# Redesigning a nanobody against a DUF6455 protein

The binder covers a mostly helical surface of a DUF6455 domain-containing protein from Rhodobacterales. Methionines and a tryptophan lie there among polar and charged side chains.

Target sequence: MEDHGNLSMHFWLAQGMARTIGVNVNQALNEGQIGRGEFSELIARCCHCDRSDTCMTWMGQQVSGAEALPGWCALKDRFEALRELA

Starting nanobody: QVQLQESGGGLVQAGGSLRLSCAASGQISIIDAMGWFRQAPGKEREFVALIFLSDGSTYYADSVQGRFTISRDNAETTVYLQMNSLKPEDTAVYYCAAMPDVSLAPGGRLFYWGQGTQVTVSS

Here is the predicted structure of the unmutated complex.
């Protein structure tokens, strides 16, 4: 994989951001709370986000989780909605 | 549990180079990626670089892109950070980080941390 090796990065970032607010993306996919097509679109949004450094830095500062995702995160609204379904 | 041991820090003049090493041990099978963060005096810890162990893909913070190179030794689960063209603003404690598959890690843990190694770049 060329520069699209960033897919591994952004896939991990997305799962990590969700986990900081208590959302397990694999579980949500398996339970049908989010479809695979929609999740693919979320990863594509994350891949186009210029804030990967900020995202990694922010997650590295979270000791015990967070009550909300940062306002700059493109996945914030969708992952917070998934948390409400749980 | 994952244990991380950093080495290679030190004092170097601006423009110089250093190579950091980090060896992982313990439950290393759950680790997706390894990388480096750094914390300068009076600042928050910040991301520097990472490498995914499965495919070798790498990612760098903008501030180090083109100057730092992360690599790995497949045989020993050891990662290296080659730091070239060092600047005084690179002065920090550098922490090795291991990033697990969050679905496998206890409690959804995002990072395992090393104890840190000091890098000081003098002008």

The nanobody meets this surface mainly with its CDR2 and CDR3 loops and its framework. Numbering is sequential along each chain, not an antibody scheme. Every structure and every effect on binding described here is computed, not measured. Each round mutates the working design, meaning the best nanobody so far.

## Round 1: L50Y, L110D, F111T

With L50Y, L110D and F111T introduced, predicted affinity falls sharply. In the starting design, Leu50 in CDR2 touches target Met9, while Leu110 and Phe111 in CDR3 cover target Trp12 and Met59. The variant cannot be placed reliably, so its contacts are unknown. Polar replacements plausibly suit this greasy surface poorly, and none is kept.

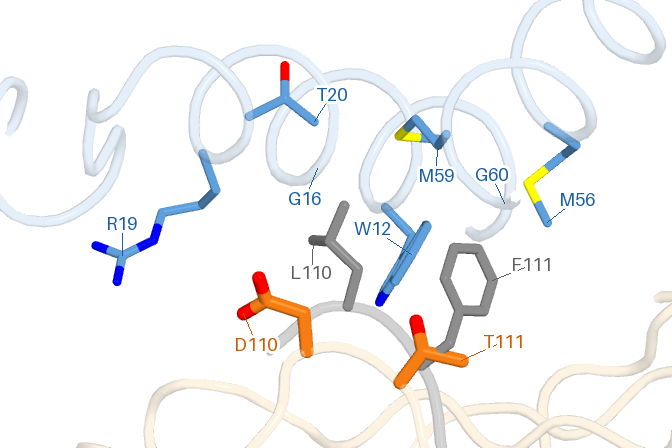
L110D and F111T overlaid on the earlier pose near target Trp12, Met56 and Met59, with old side chains gray, new ones orange and target residues blue. In every panel, a dashed line is a polar contact in that particular model; a bond that most other predictions lack is treated as absent in the text.

## Round 2: G108N

G108N is expected to make no difference to binding. Gly108 in CDR3 only grazes target Arg19, and asparagine rests against it more fully. An added contact need not bring a gain, and glycine stays.

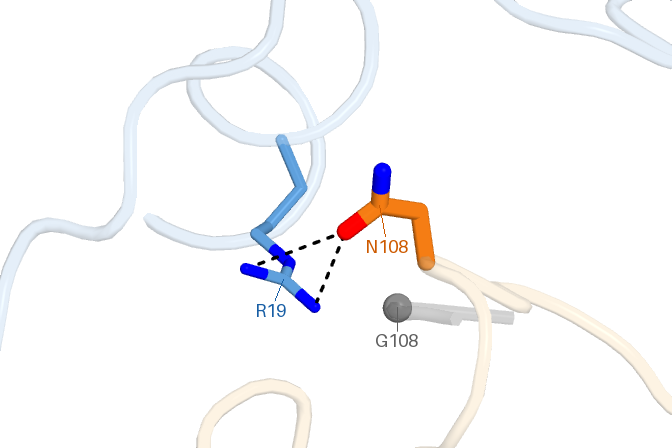
G108N beside target Arg19.

## Round 3: S103T, L110I, F111D

The combination of S103T, L110I and F111D is predicted to reduce affinity relative to the working design. Thr103 in CDR3, like serine, merely brushes target Asn26. Ile110 keeps target Met59 but loses Trp12 and Gly16, and Asp111 holds none of phenylalanine's contacts. The lost hydrophobic cover is the likely cost, and all three are dropped.

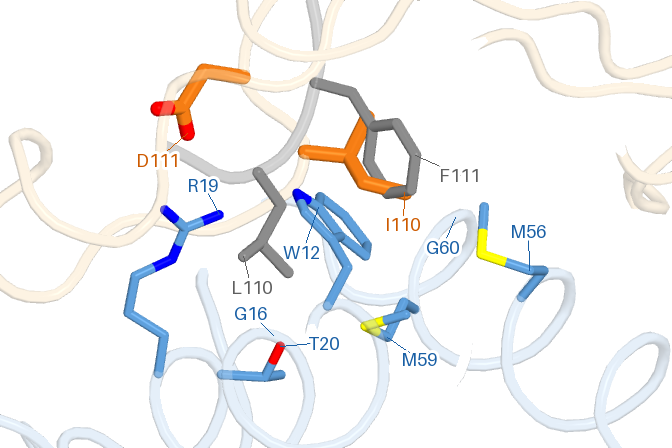
L110I and F111D near target Trp12, Gly16, Met56 and Met59.

## Round 4: L50D, S103G, F111Y

With L50D, S103G and F111Y introduced, modelled affinity drops steeply. No dependable pose emerges. A charge replaces the leucine beside target Met9, glycine may loosen CDR3, and tyrosine adds a hydroxyl to a ring in largely nonpolar surroundings. Any of these could be responsible, and the working design stands.

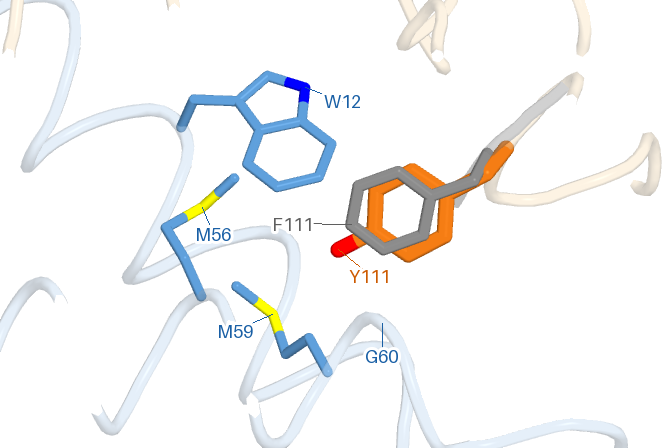
F111Y overlaid on the earlier pose near target Trp12, Met56, Met59 and Gly60.

## Round 5: Y59L

Y59L is predicted to improve binding. Tyr59 in CDR2 lies against target Asn6 and Met9, whereas leucine keeps Met9 and trades Asn6 for Ser52. Binder Asp32 also settles against target Trp12, and binder Phe47 against target Asp53. The smaller nonpolar side chain may let the surfaces seat better. Y59L joins the working design.

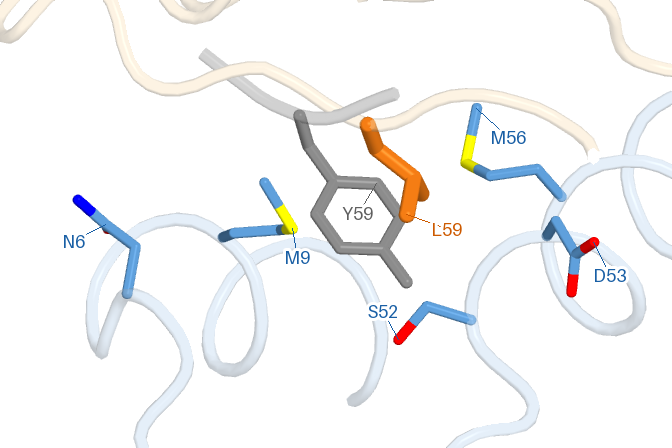
Y59L near target Asn6, Met9 and Ser52.

## Round 6: V102L

V102L, compared with the working design, is predicted to enhance affinity. Leucine in CDR3 keeps valine's contacts with target Trp12, Gln15 and Arg19 and adds a backbone hydrogen bond to Arg19. Binder Ala105 and Pro106 gain such bonds too, although Asp32 eases off target Trp12. The longer side chain seems to help the loop settle around the arginine, and it is carried forward.

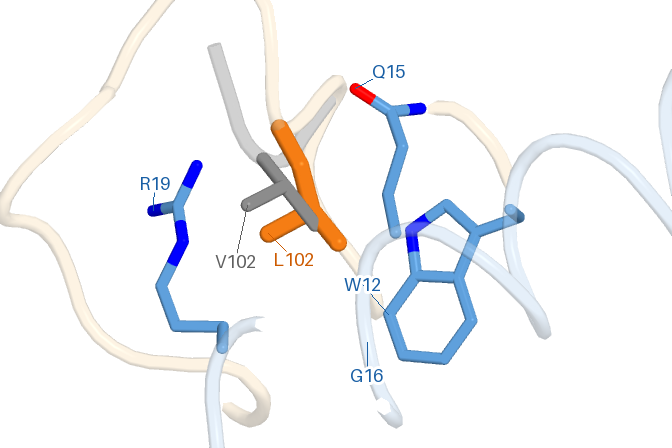
V102L near target Trp12, Gln15 and Arg19.

## Round 7: D55A, L102E, G108I

With D55A, L102E and G108I introduced, computed affinity falls a long way. Glu102 forms a salt bridge with target Arg19 but leaves Trp12 and Gln15. Ile108 loses glycine's backbone hydrogen bond to Arg19, and Ala55 in CDR2 gives up a faint contact with target Asn6. The charge pair apparently cannot offset the losses, and the set is discarded.

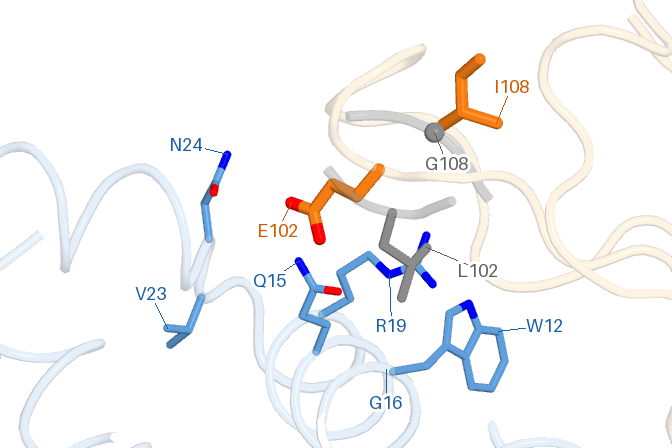
L102E and G108I near target Trp12, Gln15 and Arg19.

## Round 8: L102E

L102E alone is expected to impair binding. Glutamate lies along target Arg19, now without a salt bridge, and again abandons Trp12 and Gln15. Binder Ala105 and Pro106 lose their bonds to Arg19, though Arg109 gains one. Nonpolar contact appears to matter more here than opposite charge, so leucine stays. The loss is smaller than in round 7, suggesting that the other mutations added to it there.

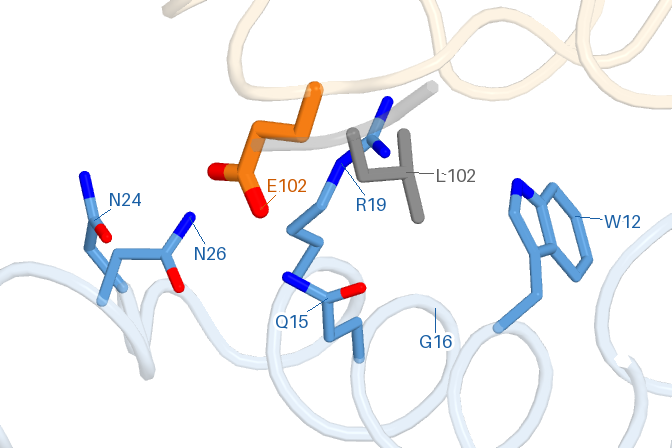
L102E near target Trp12, Gln15 and Arg19.

## Round 9: D32G, P106S, F111D

Together, D32G, P106S and F111D are predicted to reduce affinity severely. The variant finds no trustworthy pose. In the working design, Asp32 in CDR1 skims target Trp12, and the Pro106 backbone bonds to target Arg19. Phe111 has the broadest contacts of the three, making its replacement the leading but unproven suspect. None is retained.

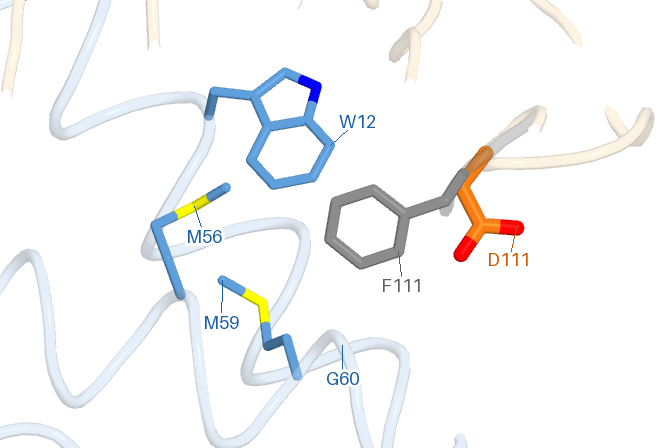
F111D overlaid on the earlier pose near target Trp12, Met56, Met59 and Gly60.

## Round 10: P106E

With P106E introduced, predicted affinity holds steady. Glutamate finds no lasting partner, and the backbone bonds from binder positions 105 and 106 to target Arg19 disappear. Those bonds may therefore contribute little individually. Proline remains.

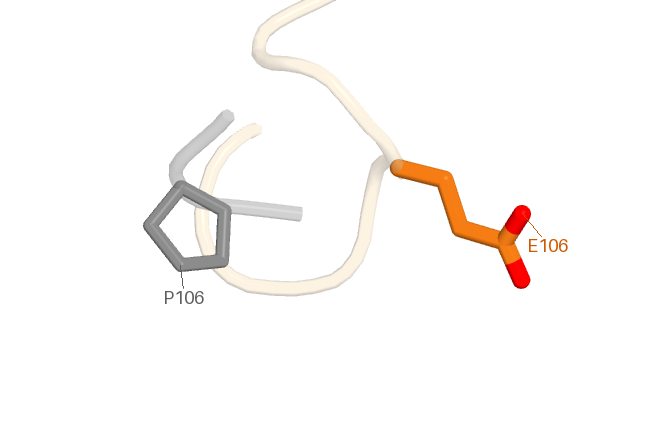
P106E, with the old binder overlaid on the new pose and no target residue close enough to draw.

## Round 11: L50D, L59G, G107E

L50D, L59G and G107E together are expected to impair binding greatly. No reliable complex is obtained. In the working design, Leu50 now touches target Met56, Leu59 covers Met9 and Ser52, and Gly107 in CDR3 grazes Arg19. Removing both leucines plausibly strips the methionines of nonpolar partners, and the variant is set aside.

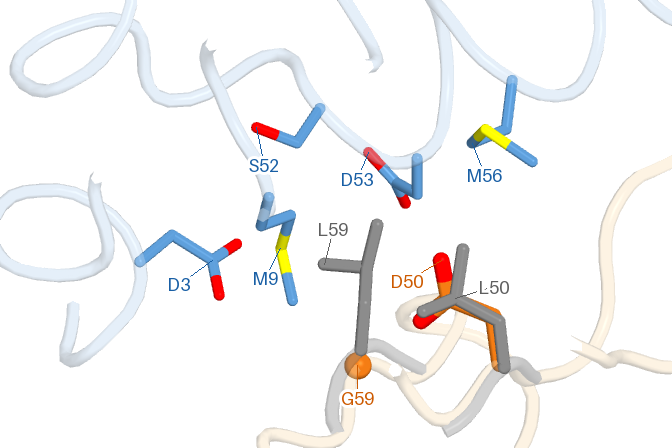
L50D and L59G overlaid on the earlier pose near target Met9, Ser52 and Met56.

## Round 12: S57Q, P106S, L110M

The set S57Q, P106S and L110M is predicted to preserve the working design's affinity. Gln57 in CDR2 loses serine's hydrogen bond to target Asn6, and Ser106 only brushes Arg19 and Asn24. Met110 keeps leucine's contacts with target Gly16, Arg19 and Met59 and adds Thr20. Flexible methionine seems tolerated, although gains and losses could be cancelling. Nothing is adopted.

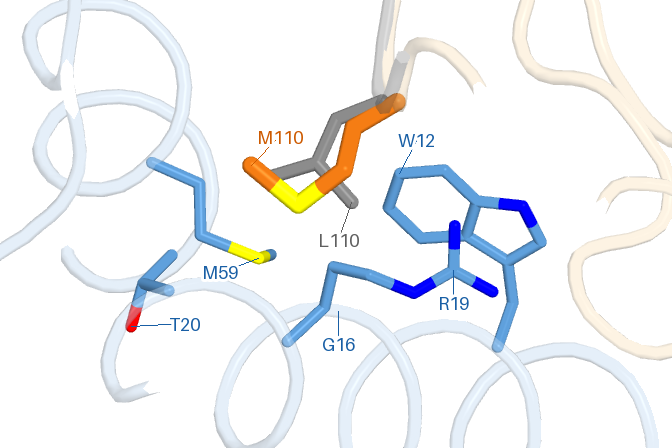
L110M near target Gly16, Arg19, Thr20 and Met59.

## Round 13: L59D

With L59D introduced, modelled affinity falls. Aspartate still touches target Met9 and forms a hydrogen bond to Ser52. That bond probably fails to repay the cost of placing a charge against methionine and near the acidic target Asp53. Leucine is kept.

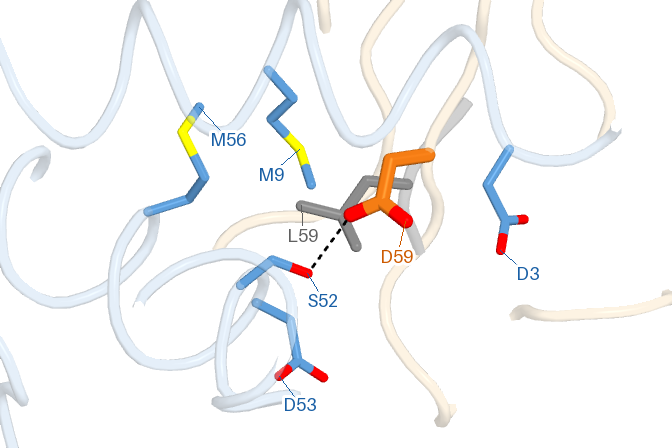
L59D near target Met9, Ser52 and Asp53.

## Round 14: L59N, P100Y, L110Y

L59N, P100Y and L110Y together are expected to weaken binding substantially. Asn59 trades target Ser52 for a hydrogen bond to Asn6, and Tyr100 in CDR3 keeps proline's backbone bond to Trp12. Tyr110 spreads further than leucine, hydrogen bonding to target Thr20 and the Gly16 backbone. These richer contacts do not explain the result. Losing Leu59 or the proline's rigidity may matter, and all three are dropped.

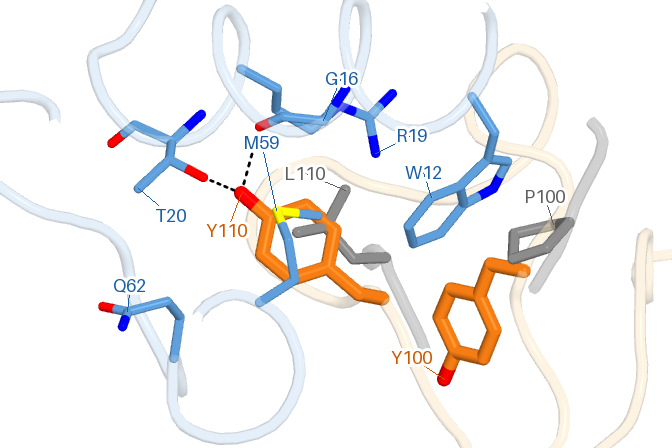
L110Y and P100Y near target Trp12, Gly16, Thr20 and Gln62.

## Round 15: L50W, S103D, L110F

The combination of L50W, S103D and L110F is predicted to reduce affinity markedly. Trp50 reaches target Trp12 as well as Met56, Asp103 stays peripheral, and Phe110 exchanges target Gly16 for Thr20. Binder Pro100 loses its bond to target Trp12, and binder Ser57 its bond to Asn6. The bulky rings may displace neighbouring residues, and the working design is unchanged.

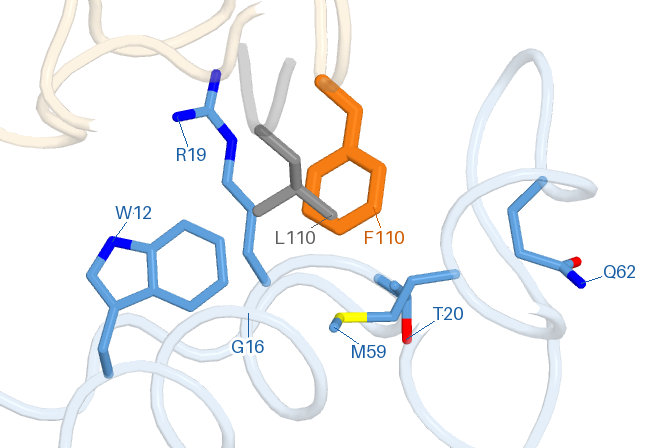
L110F near target Gly16, Arg19, Thr20 and Met59.

## Round 16: D55A, S103F, L110R

With D55A, S103F and L110R introduced, predicted affinity rises. Where serine made only glancing contact, Phe103 lies against target Phe11, Gln15, Asn26 and Leu29, with backbone hydrogen bonds to Gln15 and Asn26. Arg110 stretches across target Trp12, Gly16, Arg19 and Thr20, hydrogen bonding to Thr20 and the backbones of Met59 and Gln62. Ala55 merely skims target Gly5.

The ring appears to claim an unused hydrophobic patch, while arginine offers a long nonpolar stem and a polar tip. No mutation can take sole credit, and all three are carried forward.

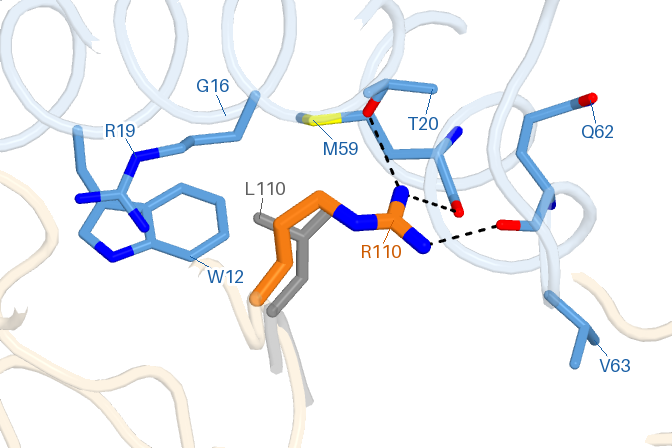
L110R near target Trp12, Thr20, Met59 and Gln62.

## Round 17: G108P

G108P is expected to leave binding unchanged. Proline, like glycine, only grazes target Arg19. Binder Leu102 and Arg109 gain contact with that arginine, while Arg110 slips off target Trp12. The shifts may balance, and glycine stays.

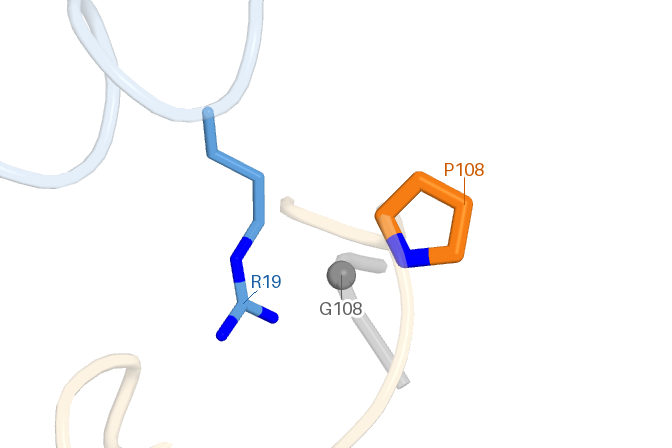
G108P beside target Arg19.

## The resulting design

The best design carries D55A, Y59L, V102L, S103F and L110R. It is predicted to bind far better than the starting nanobody, with a confidently modelled interface.

Final nanobody: QVQLQESGGGLVQAGGSLRLSCAASGQISIIDAMGWFRQAPGKEREFVALIFLSAGSTLYADSVQGRFTISRDNAETTVYLQMNSLKPEDTAVYYCAAMPDLFLAPGGRRFYWGQGTQVTVSS

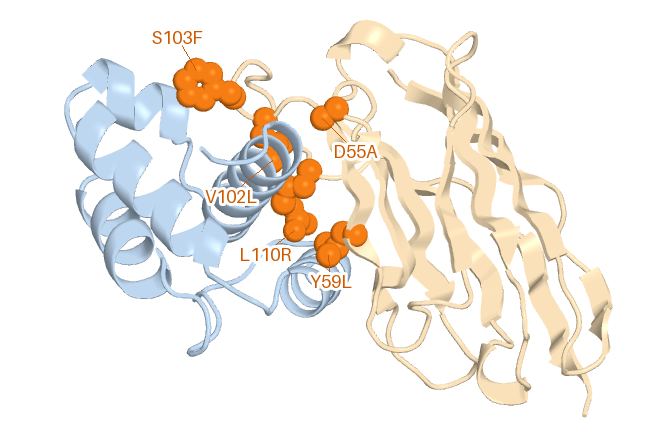
The whole final complex, with the target pale blue, the binder pale orange and side chains that differ from the start as orange spheres.

## What this target wants from a binder

The predictions favor hydrophobic cover over target Trp12, Met9, Met56 and Met59. Binder Phe111 and Leu50 supply part of it, and every variant replacing either fares worse, though always alongside other mutations. Binder Phe37, Phe47, Phe52, Met99 and Trp113 extend this cover, and Glu44 hydrogen bonds to target Gln61, but none is varied.

The clearest preferences are for leucine at binder positions 59 and 102. With less certainty, since they arrive together with Ala55, the predictions favor an aromatic ring at 103, reaching target Phe11 and Leu29, and a long side chain at 110 that bonds to target Thr20 and the nearby backbone. Positions 106 and 108 tolerate the single mutations tried, without benefit.

The predictions argue against acids in place of the binder's hydrophobic interface residues, even where a hydrogen bond or salt bridge is available. Large rings at 50 and 110 also warrant caution, since they appear only in combinations predicted to bind much more weakly.